# A nanobody interface on acetolactate synthase

The site on this Edaphobacter acetolactate synthase poses a mixed chemical problem. Small nonpolar side chains lie across a sheet, charged residues surround them, and a neighbouring helix ends in a loop. A binder has to cover the nonpolar surface without stranding the polar groups around it.

Target sequence: MVWTYRITAVARPRLVMRLAQVYDQHLLEIDRMSIVRERDVTAVRIEVQCDEYLAHRIHAKLYRLTDIAHVELSNAQEGIVSEGDIPSPNAPSQFDPMTPQP

Starting nanobody: EVQLVESGGGLVQPGGSLRLSCAASGGTSSSSSIGWFRQAPGKEREFVAAIRWPTQNAAYADSVKGRFTISADNSKNTAYLQMNSLKPEDTAVYYCAKIRYGFNFDWGQGTLVTVSS

The two are predicted to dock like this:
Amino acid sequence: MVWTYRITAVARPRLVMRLAQVYDQHLLEIDRMSIVRERDVTAVRIEVQCDEYLAHRIHAKLYRLTDIAHVELSNAQEGIVSEGDIPSPNAPSQFDPMTPQP
Amino acid sequence: EVQLVESGGGLVQPGGSLRLSCAASGGTSSSSSIGWFRQAPGKEREFVAAIRWPTQNAAYADSVKGRFTISADNSKNTAYLQMNSLKPEDTAVYYCAKIRYGFNFDWGQGTLVTVSS
């Protein structure tokens, strides 16, 4: 499945590397990445192919990054799948109804 | 439509403190990202701090780290900016914003903070 992450972050010299590291740690190749920076705010769009379980785990990891002000996860066929909800750092999320529990 | 109302601005001496509030209404999500931005006369608007709730993960501009603290009361749908050790350089109109993907945020009307002897 193709998953899209739409991210708003503070601008930082190493933002792109930090984001890419999250995907690399899960052995995922980024199929598409676009970056638009205005002043100290950066909008990033990332597309990957993975299963839904892994997509939601990555979403949860991105939410833990302090420089991320907003992140939403969508599937091209279903639209936005996870938006505005913030999963618990150390437990299966009860705040993200789109994240299946293991 | 989201509405944001800032309050708590005023005049304060260098080294002093202020607490700003941002009350949000009209939202539909149980979670939210609220940010503070500021604009001094003749300068461009700049990021100050942001918080996501319910987890209260916070981000700060380097210029305010260690002096400003952002927090949220999810039950009141309100974000707070505690500003300590204020400097003349912090003088600006402070705007609250609901942050979403991209750059077209929902903005409050602003509250003036003046740091002067």
């Amino acid at each position: 499945m193709v998953w899209t992450y739409r991210i708003t972050a503070v601008a930082r010299p190493r933002l792109v590397m930090r984001l890419a590291q999250v995907y690399d740690q899960h052995l995922l190749e980024i199929d598409r990445m676009s970056i638009v920076r205005e002043r100290d705010v950066t909008a990033v769009r990332i597309e990957v192919q993975c299963d839904e379980y892994l997509a939601h785990r990555i979403h949860a990891k991105l939410y833990r990054l302090t420089d991320i002000a907003h992140v939403e996860l969508s599937n091209a066929q279903e639209g936005i799948v996870s938006e505005g909800d913030i999963p618990s750092p150390n437990a299966p999320s009860q705040f993200d109804p789109m994240t299946p529990q293991p | 439509e989201v509405q944001l109302v800032e309050s708590g601005g005023g005049l304060v001496q260098p080294g002093g403190s202020l607490r700003l509030s941002c009350a949000a209404s009209g939202g539909t999500s149980s979670s939210s990202s609220i940010g503070w931005f500021r604009q001094a006369p003749g300068k461009e608007r700049e990021f100050v701090a942001a918080i996501r709730w319910p987890t209260q993960n916070a981000a700060y501009a380097d210029s305010v780290k260690g002096r400003f603290t952002i927090s949220a009361d999810n039950s009141k749908n309100t974000a707070y900016l505690q500003m300590n050790s204020l400097k003349p350089e912090d003088t600006a109109v402070y705007y609250c914003a609901k942050i979403r993907y991209g750059f077209n945020f929902d903005w409050g009307q602003g509250t003036l903070v003046t740091v002067s002897s």

All structures and binding changes here come from computation, with none measured in the lab. Residues are numbered sequentially along each chain, not by an antibody scheme. Each mutant is built on and compared with the parent sequence, meaning the best design up to that point.

## CDR2 at the helix and the adjoining strand

T55N replaces a CDR2 threonine that makes no steady contact with the target. Set against the parent sequence, this mutant is a stronger predicted binder and is carried forward. Asn55 packs on the target's Tyr63, and the pose shifts, adding hydrogen bonds from CDR1 to the target's Ala69 and His70. The benefit may come from this reseating as much as from the asparagine's own contact.

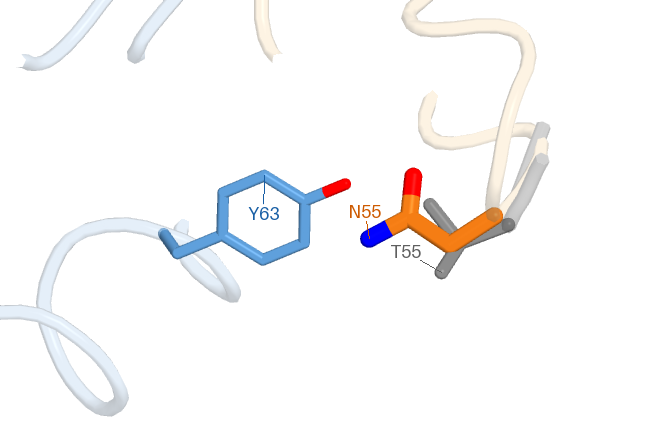
T55N beside target Tyr63, with the old binder laid onto the new pose, the old side chain gray, the new one orange and target residues blue. The close-ups each come from a single predicted structure, whose polar contacts are dashed; the description keeps to bonds found in a majority of the models.

R52K/N57I changes two more CDR2 residues. Arg52 packs on the target's Tyr63 and hydrogen-bonds to the backbone of Ile68, while Asn57 bonds to the backbone of Arg64 and touches Thr66. The predicted outcome is a gain, and both substitutions join the parent sequence. In a shifted pose, Lys52 bonds to the backbone of the target's Tyr63, Leu65 and Ile68, and Ile57 packs on Tyr63, Arg64 and Thr66. An ammonium group suits the free carbonyls at a helix end, though neither substitution can be credited alone.

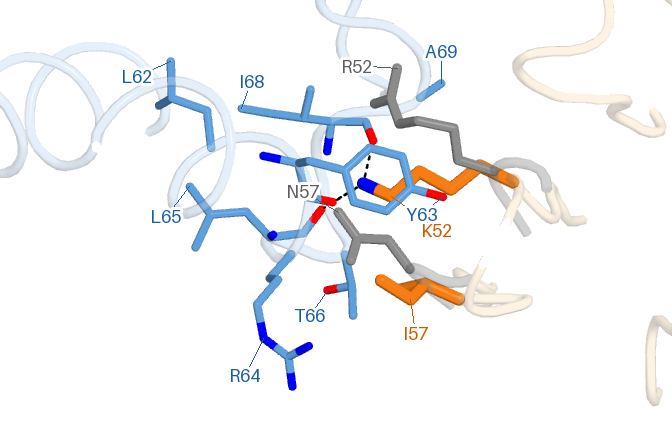
R52K/N57I with target residues Leu62 to Thr66, Ile68 and Ala69.

T28I/I99L alters CDR1's Thr28, which has no stable contact, and CDR3's Ile99, which rests on the target's Thr8 and Ala69. Predicted affinity goes down, so the parent sequence stays. Ile28 finds no partner, and Leu99 trades Thr8 for the target's His70 as the pose moves. Leucine branches farther from the backbone and may fit this spot less well.

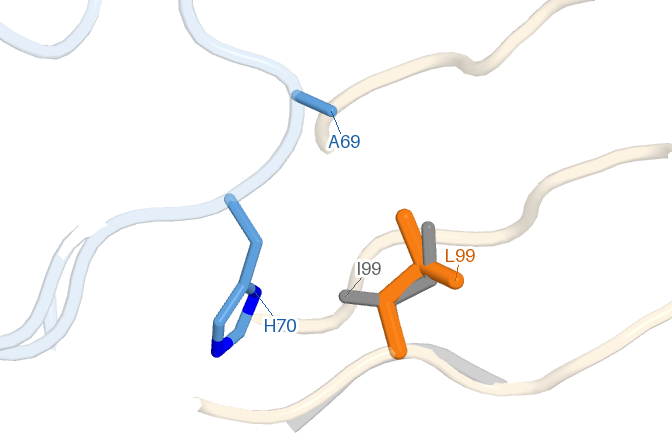
I99L near target Ala69 and His70, with the old binder laid onto the new pose.

K52M/P54S replaces the lysine bonded to the target's helix end and a proline that only grazes its Tyr63. The mutant is a weaker predicted binder and is dropped. Met52 keeps the packing on the target's Tyr63, Ile68 and Ala69 but cannot donate the hydrogen bonds, while Ser54 remains marginal. Losing the donor is the likely cost, although a more flexible loop could contribute.

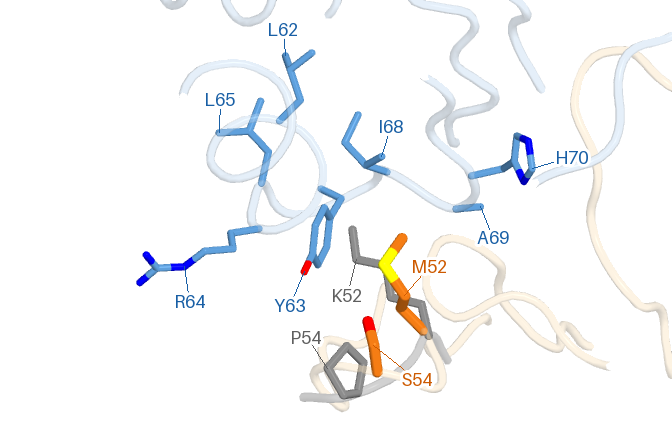
K52M/P54S with target residues Leu62 to Leu65 and Ile68 to His70.

## CDR3 across the sheet, with CDR1 alongside

I99L/N104Y changes the binder's Ile99, seated on the target's Thr8 and Ala69, and Asn104, which has no lasting contact. The computed result is a loss, and neither substitution is kept. Leu99 merely brushes the target's Ala69 and His70, and Tyr104 gains nothing. Leucine again leaves Thr8, which suggests that shape matters here as well as hydrophobicity.

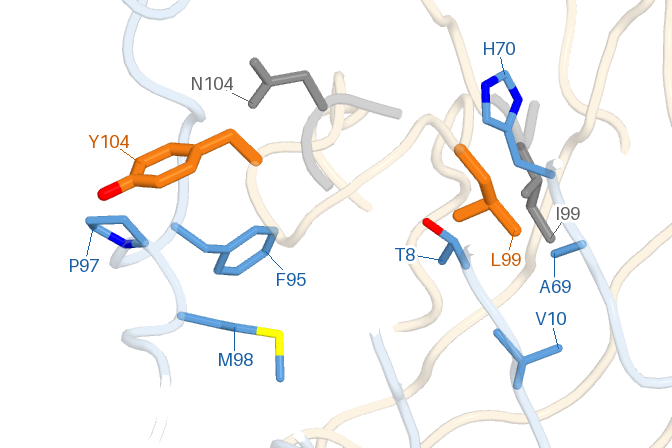
I99L/N104Y with target Thr8, Val10, Ala69, His70, Phe95, Pro97 and Met98.

R100G removes the side chain of a CDR3 residue that bonds to the target's Thr8 through its own backbone. Predicted affinity falls, and the arginine stays. Gly100 preserves the bond, and other contacts are both gained and lost, so they give no clear explanation. Glycine may make the loop more costly to order.

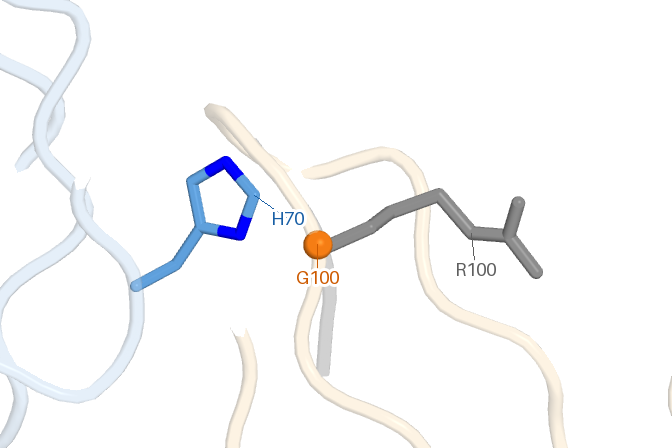
R100G near target His70.

S31L replaces a CDR1 serine with no steady hold on the target. The mutant is predicted to bind about as well as the parent sequence, which is retained. Leu31 makes no contact either, so the added nonpolar surface apparently has nothing to cover.

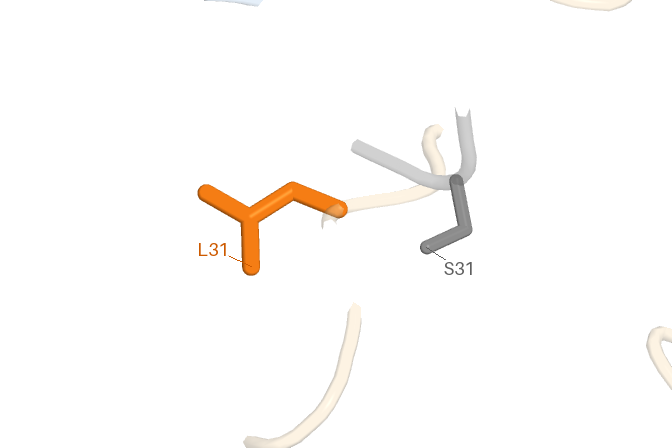
S31L with the old binder laid onto the new pose and no target residue close enough to draw.

Y101W/F103Y modifies two CDR3 aromatics. Tyr101 lies on the target's Arg6, Ile7, Ala43 and Ile86, and Phe103 on Val36, Glu38, Val41, Ala43 and Ile86. The modelled outcome is a loss, and the pair is discarded. Trp101 extends to the target's Val44 and Arg45, and Tyr103 adds hydrogen bonds to the backbone of Val36, Glu38 and Val41. CDR2, however, loses contacts with the target's Tyr63 and Ile68, so the larger side chains may fit locally at the expense of the other loop.

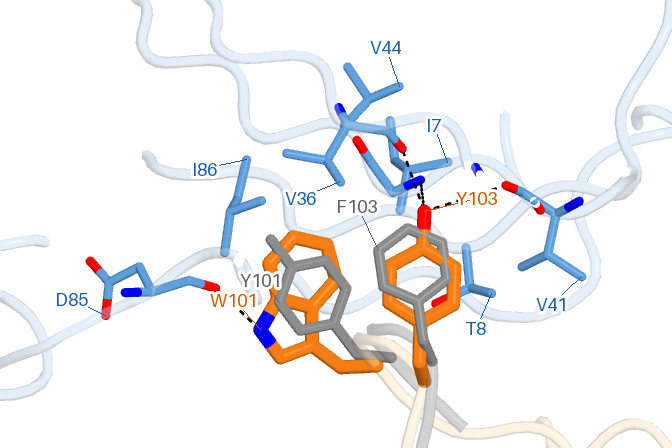
Y101W/F103Y with target Ile7, Thr8, Val36, Glu38, Val41, Ala43, Val44, Asp85 and Ile86.

F105I/D106G replaces the binder's Phe105, which covers the target's Thr8 and Val41, and Asp106, which has no regular partner. Predicted affinity drops sharply, leaving the parent sequence in place. Ile105 reaches only Val41, and Gly106 makes no contact. The pose shifts, breaking the salt bridge from framework Glu44 to the target's Arg39 and the hold of framework Phe47 on its Asp40. The smaller side chain, a looser loop base, or both could be responsible.

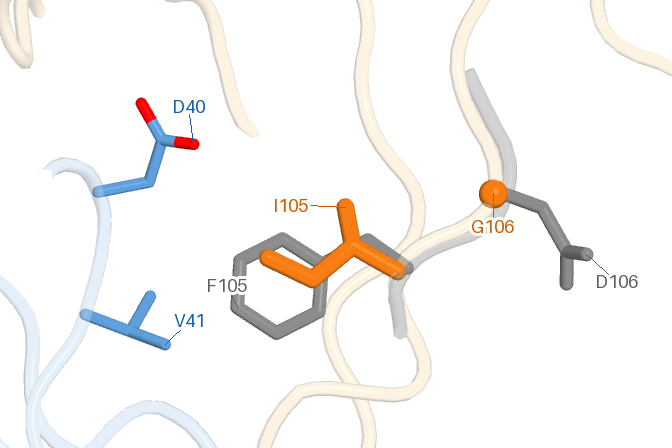
F105I/D106G near target Asp40 and Val41, with the old binder laid onto the new pose.

S32Q/P54I/G102E spans all three loops. Ser32 and Pro54 only skim the target's His70 and Tyr63 respectively, and Gly102 bonds to Thr8 through its backbone. This mutant is a stronger predicted binder and becomes the parent sequence. Glu102 forms salt bridges with the target's Arg6 and Arg45 and packs on Ile86 and Pro87. Gln32 packs on the target's Tyr63 and His70 and bonds to the backbone of Val71, while Ile54 stays peripheral. Charge pairing and the glutamine's longer reach are both plausible causes, and this mutant cannot separate them.

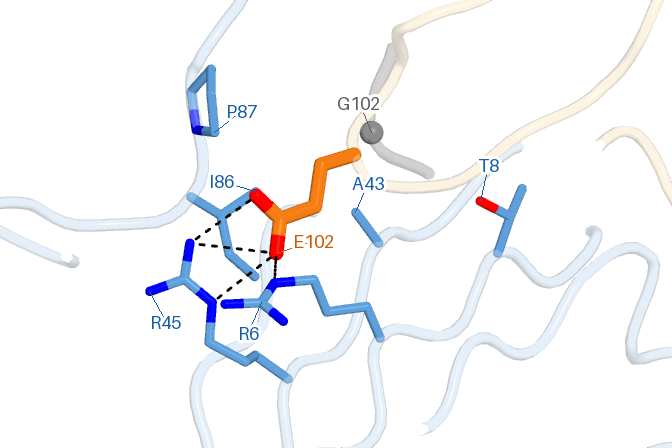
G102E with target Arg6, Thr8, Ala43, Arg45, Ile86 and Pro87.

## The helix end and the nonpolar patch

K52S/I57T shortens the lysine that bonds to the target's helix end and makes polar the isoleucine lying on its Arg64 and Thr66. The predicted result is a loss, so both original residues remain. Ser52 touches the target's Tyr63 but makes none of the lysine's hydrogen bonds, and Thr57 leaves Arg64 and Thr66. Serine can donate a hydrogen bond but is probably too short to do so here.

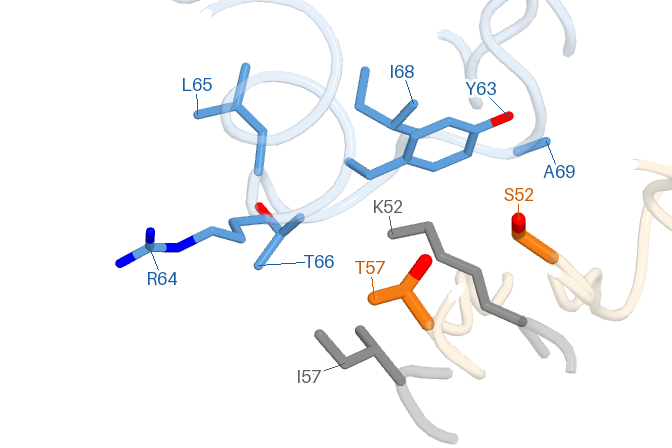
K52S/I57T with target residues Tyr63 to Thr66, Ile68 and Ala69.

S30G/K52S/F103P changes the binder's Ser30, which grazes the target's His70, along with Lys52 at the helix end and Phe103. That ring now contacts the target's Val36, Glu38, Val41, Ala43, Pro89 and Met98. Computed affinity falls steeply, and the mutant is set aside. Gly30 remains marginal, Ser52 and Pro103 have no steady contacts, and the pose shifts. Releasing two separate anchors together probably accounts for the size of the drop.

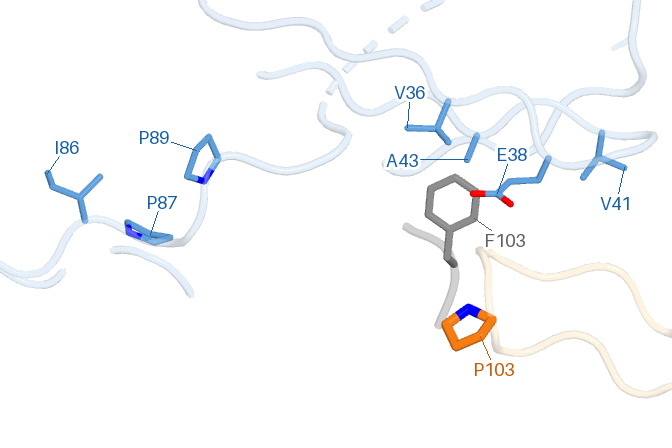
F103P with target Val36, Glu38, Val41, Ala43, Ile86, Pro87 and Pro89.

F103I changes only that ring on the sheet's nonpolar patch. The mutant is a weaker predicted binder, and phenylalanine is retained. In a shifted pose, Ile103 keeps the target's Glu38, Val41 and Ala43 but misses Val36, Pro89 and Met98. This single substitution suggests that the patch needs the breadth of a ring as well as a nonpolar surface.

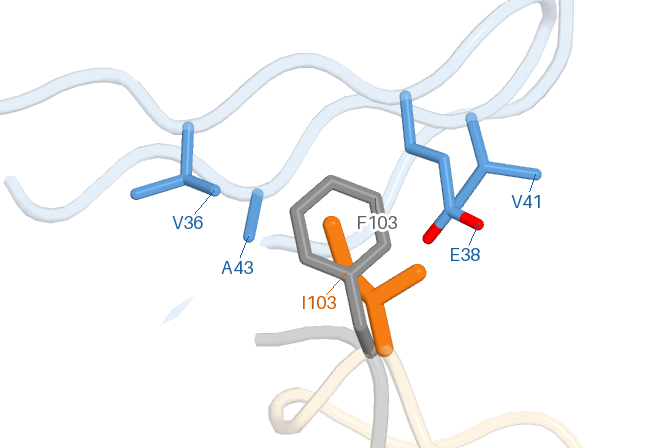
F103I with target Val36, Glu38, Val41 and Ala43, and the old binder laid onto the new pose.

## The strand around target His70 and the neighbouring loop

I99L/Y101N replaces the binder's Ile99, which packs on the target's Thr8 and Ala69 and bonds to His70 through its backbone, and Tyr101, now lying on Arg6, His70 and Glu72. The predicted outcome is a large loss, and neither substitution is adopted. The pose moves, and Leu99 once more gives up Thr8. Asn101 still touches the target's Arg6 and hydrogen-bonds to Glu72, but leaves His70. An exposed hydrogen bond probably repays little of the packing lost at the two positions.

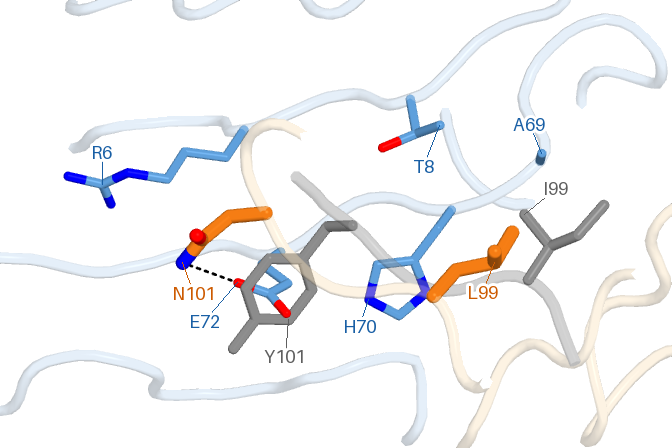
I99L/Y101N with target Arg6, Thr8, Ala69, His70 and Glu72.

Q32F/S33W puts aromatics into CDR1, where Gln32 contacts the target's Tyr63, His70 and Val71, and Ser33 packs on Ala69 and bonds to its backbone. Predicted affinity is far lower, and the parent sequence stands. The mutant has no reliable pose, so its contacts cannot be read. Two bulky rings may simply not fit where smaller polar side chains meet the strand.

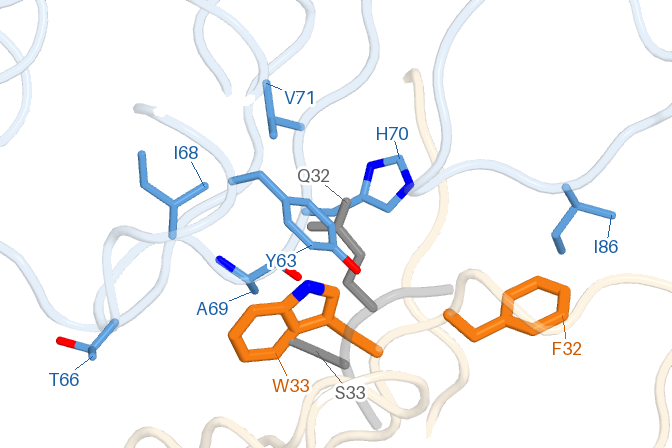
Q32F/S33W with target Tyr63, Thr66, Ile68 to Val71 and Ile86.

I57P replaces the CDR2 isoleucine resting on the target's Arg64 and Thr66. The mutant is a weaker predicted binder and is not kept. Pro57 touches the same residues, but the pose shifts, Asn55 leaves the target's Tyr63, and CDR1 loses packing on Ala69 and His70. Proline's constrained backbone may reshape the loop enough to disturb its neighbours.

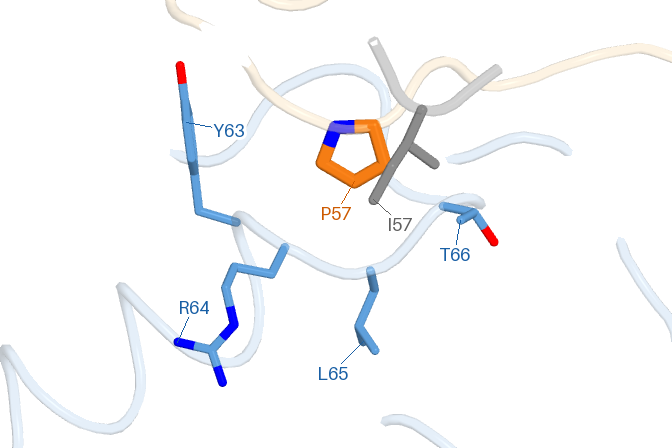
I57P with target residues Tyr63 to Thr66.

## The whole interface

The best design carries S32Q/R52K/P54I/T55N/N57I/G102E. It is predicted to bind far better than the starting nanobody, and its modelled interface is confident.

Final sequence: EVQLVESGGGLVQPGGSLRLSCAASGGTSSSQSIGWFRQAPGKEREFVAAIKWINQIAAYADSVKGRFTISADNSKNTAYLQMNSLKPEDTAVYYCAKIRYEFNFDWGQGTLVTVSS

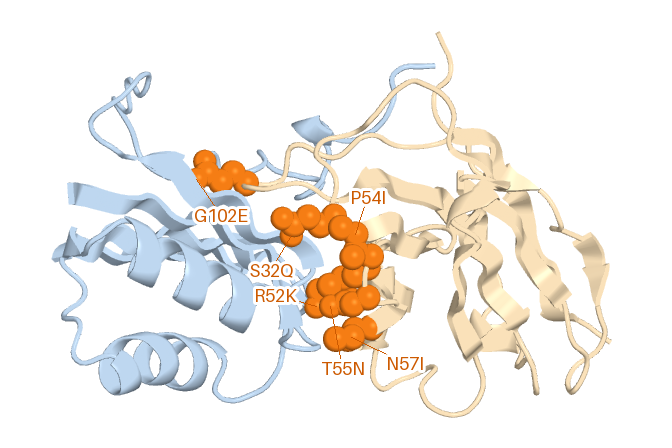
The final complex, with the target pale blue, the binder pale orange and side chains that differ from the start as orange spheres.

At the target's helix end, the predictions favor a long hydrogen-bond donor, binder Lys52, flanked by Asn55 on Tyr63 and Ile57 on Arg64 and Thr66. Along the target's Ala69 to Val71, they favor the modest polar side chains of Gln32 and Ser33. On the sheet they favor isoleucine at binder position 99, Arg100 over glycine, and aromatic rings at 101, 103 and 105, with Glu102 facing the target's Arg6 and Arg45. Framework Glu44 and Phe47 hold the target's loop at Arg39 and Asp40. Of these preferences, only those at binder positions 55, 57, 100 and 103 rest on single substitutions.

The predictions argue against short or nonpolar residues at binder position 52, proline at 57, leucine at 99, shrinking the CDR3 rings or enlarging those at 101 and 103 together, and paired aromatics at 32 and 33. They show no benefit from added bulk that never reaches the target, and they favor new contacts that leave the other loops seated.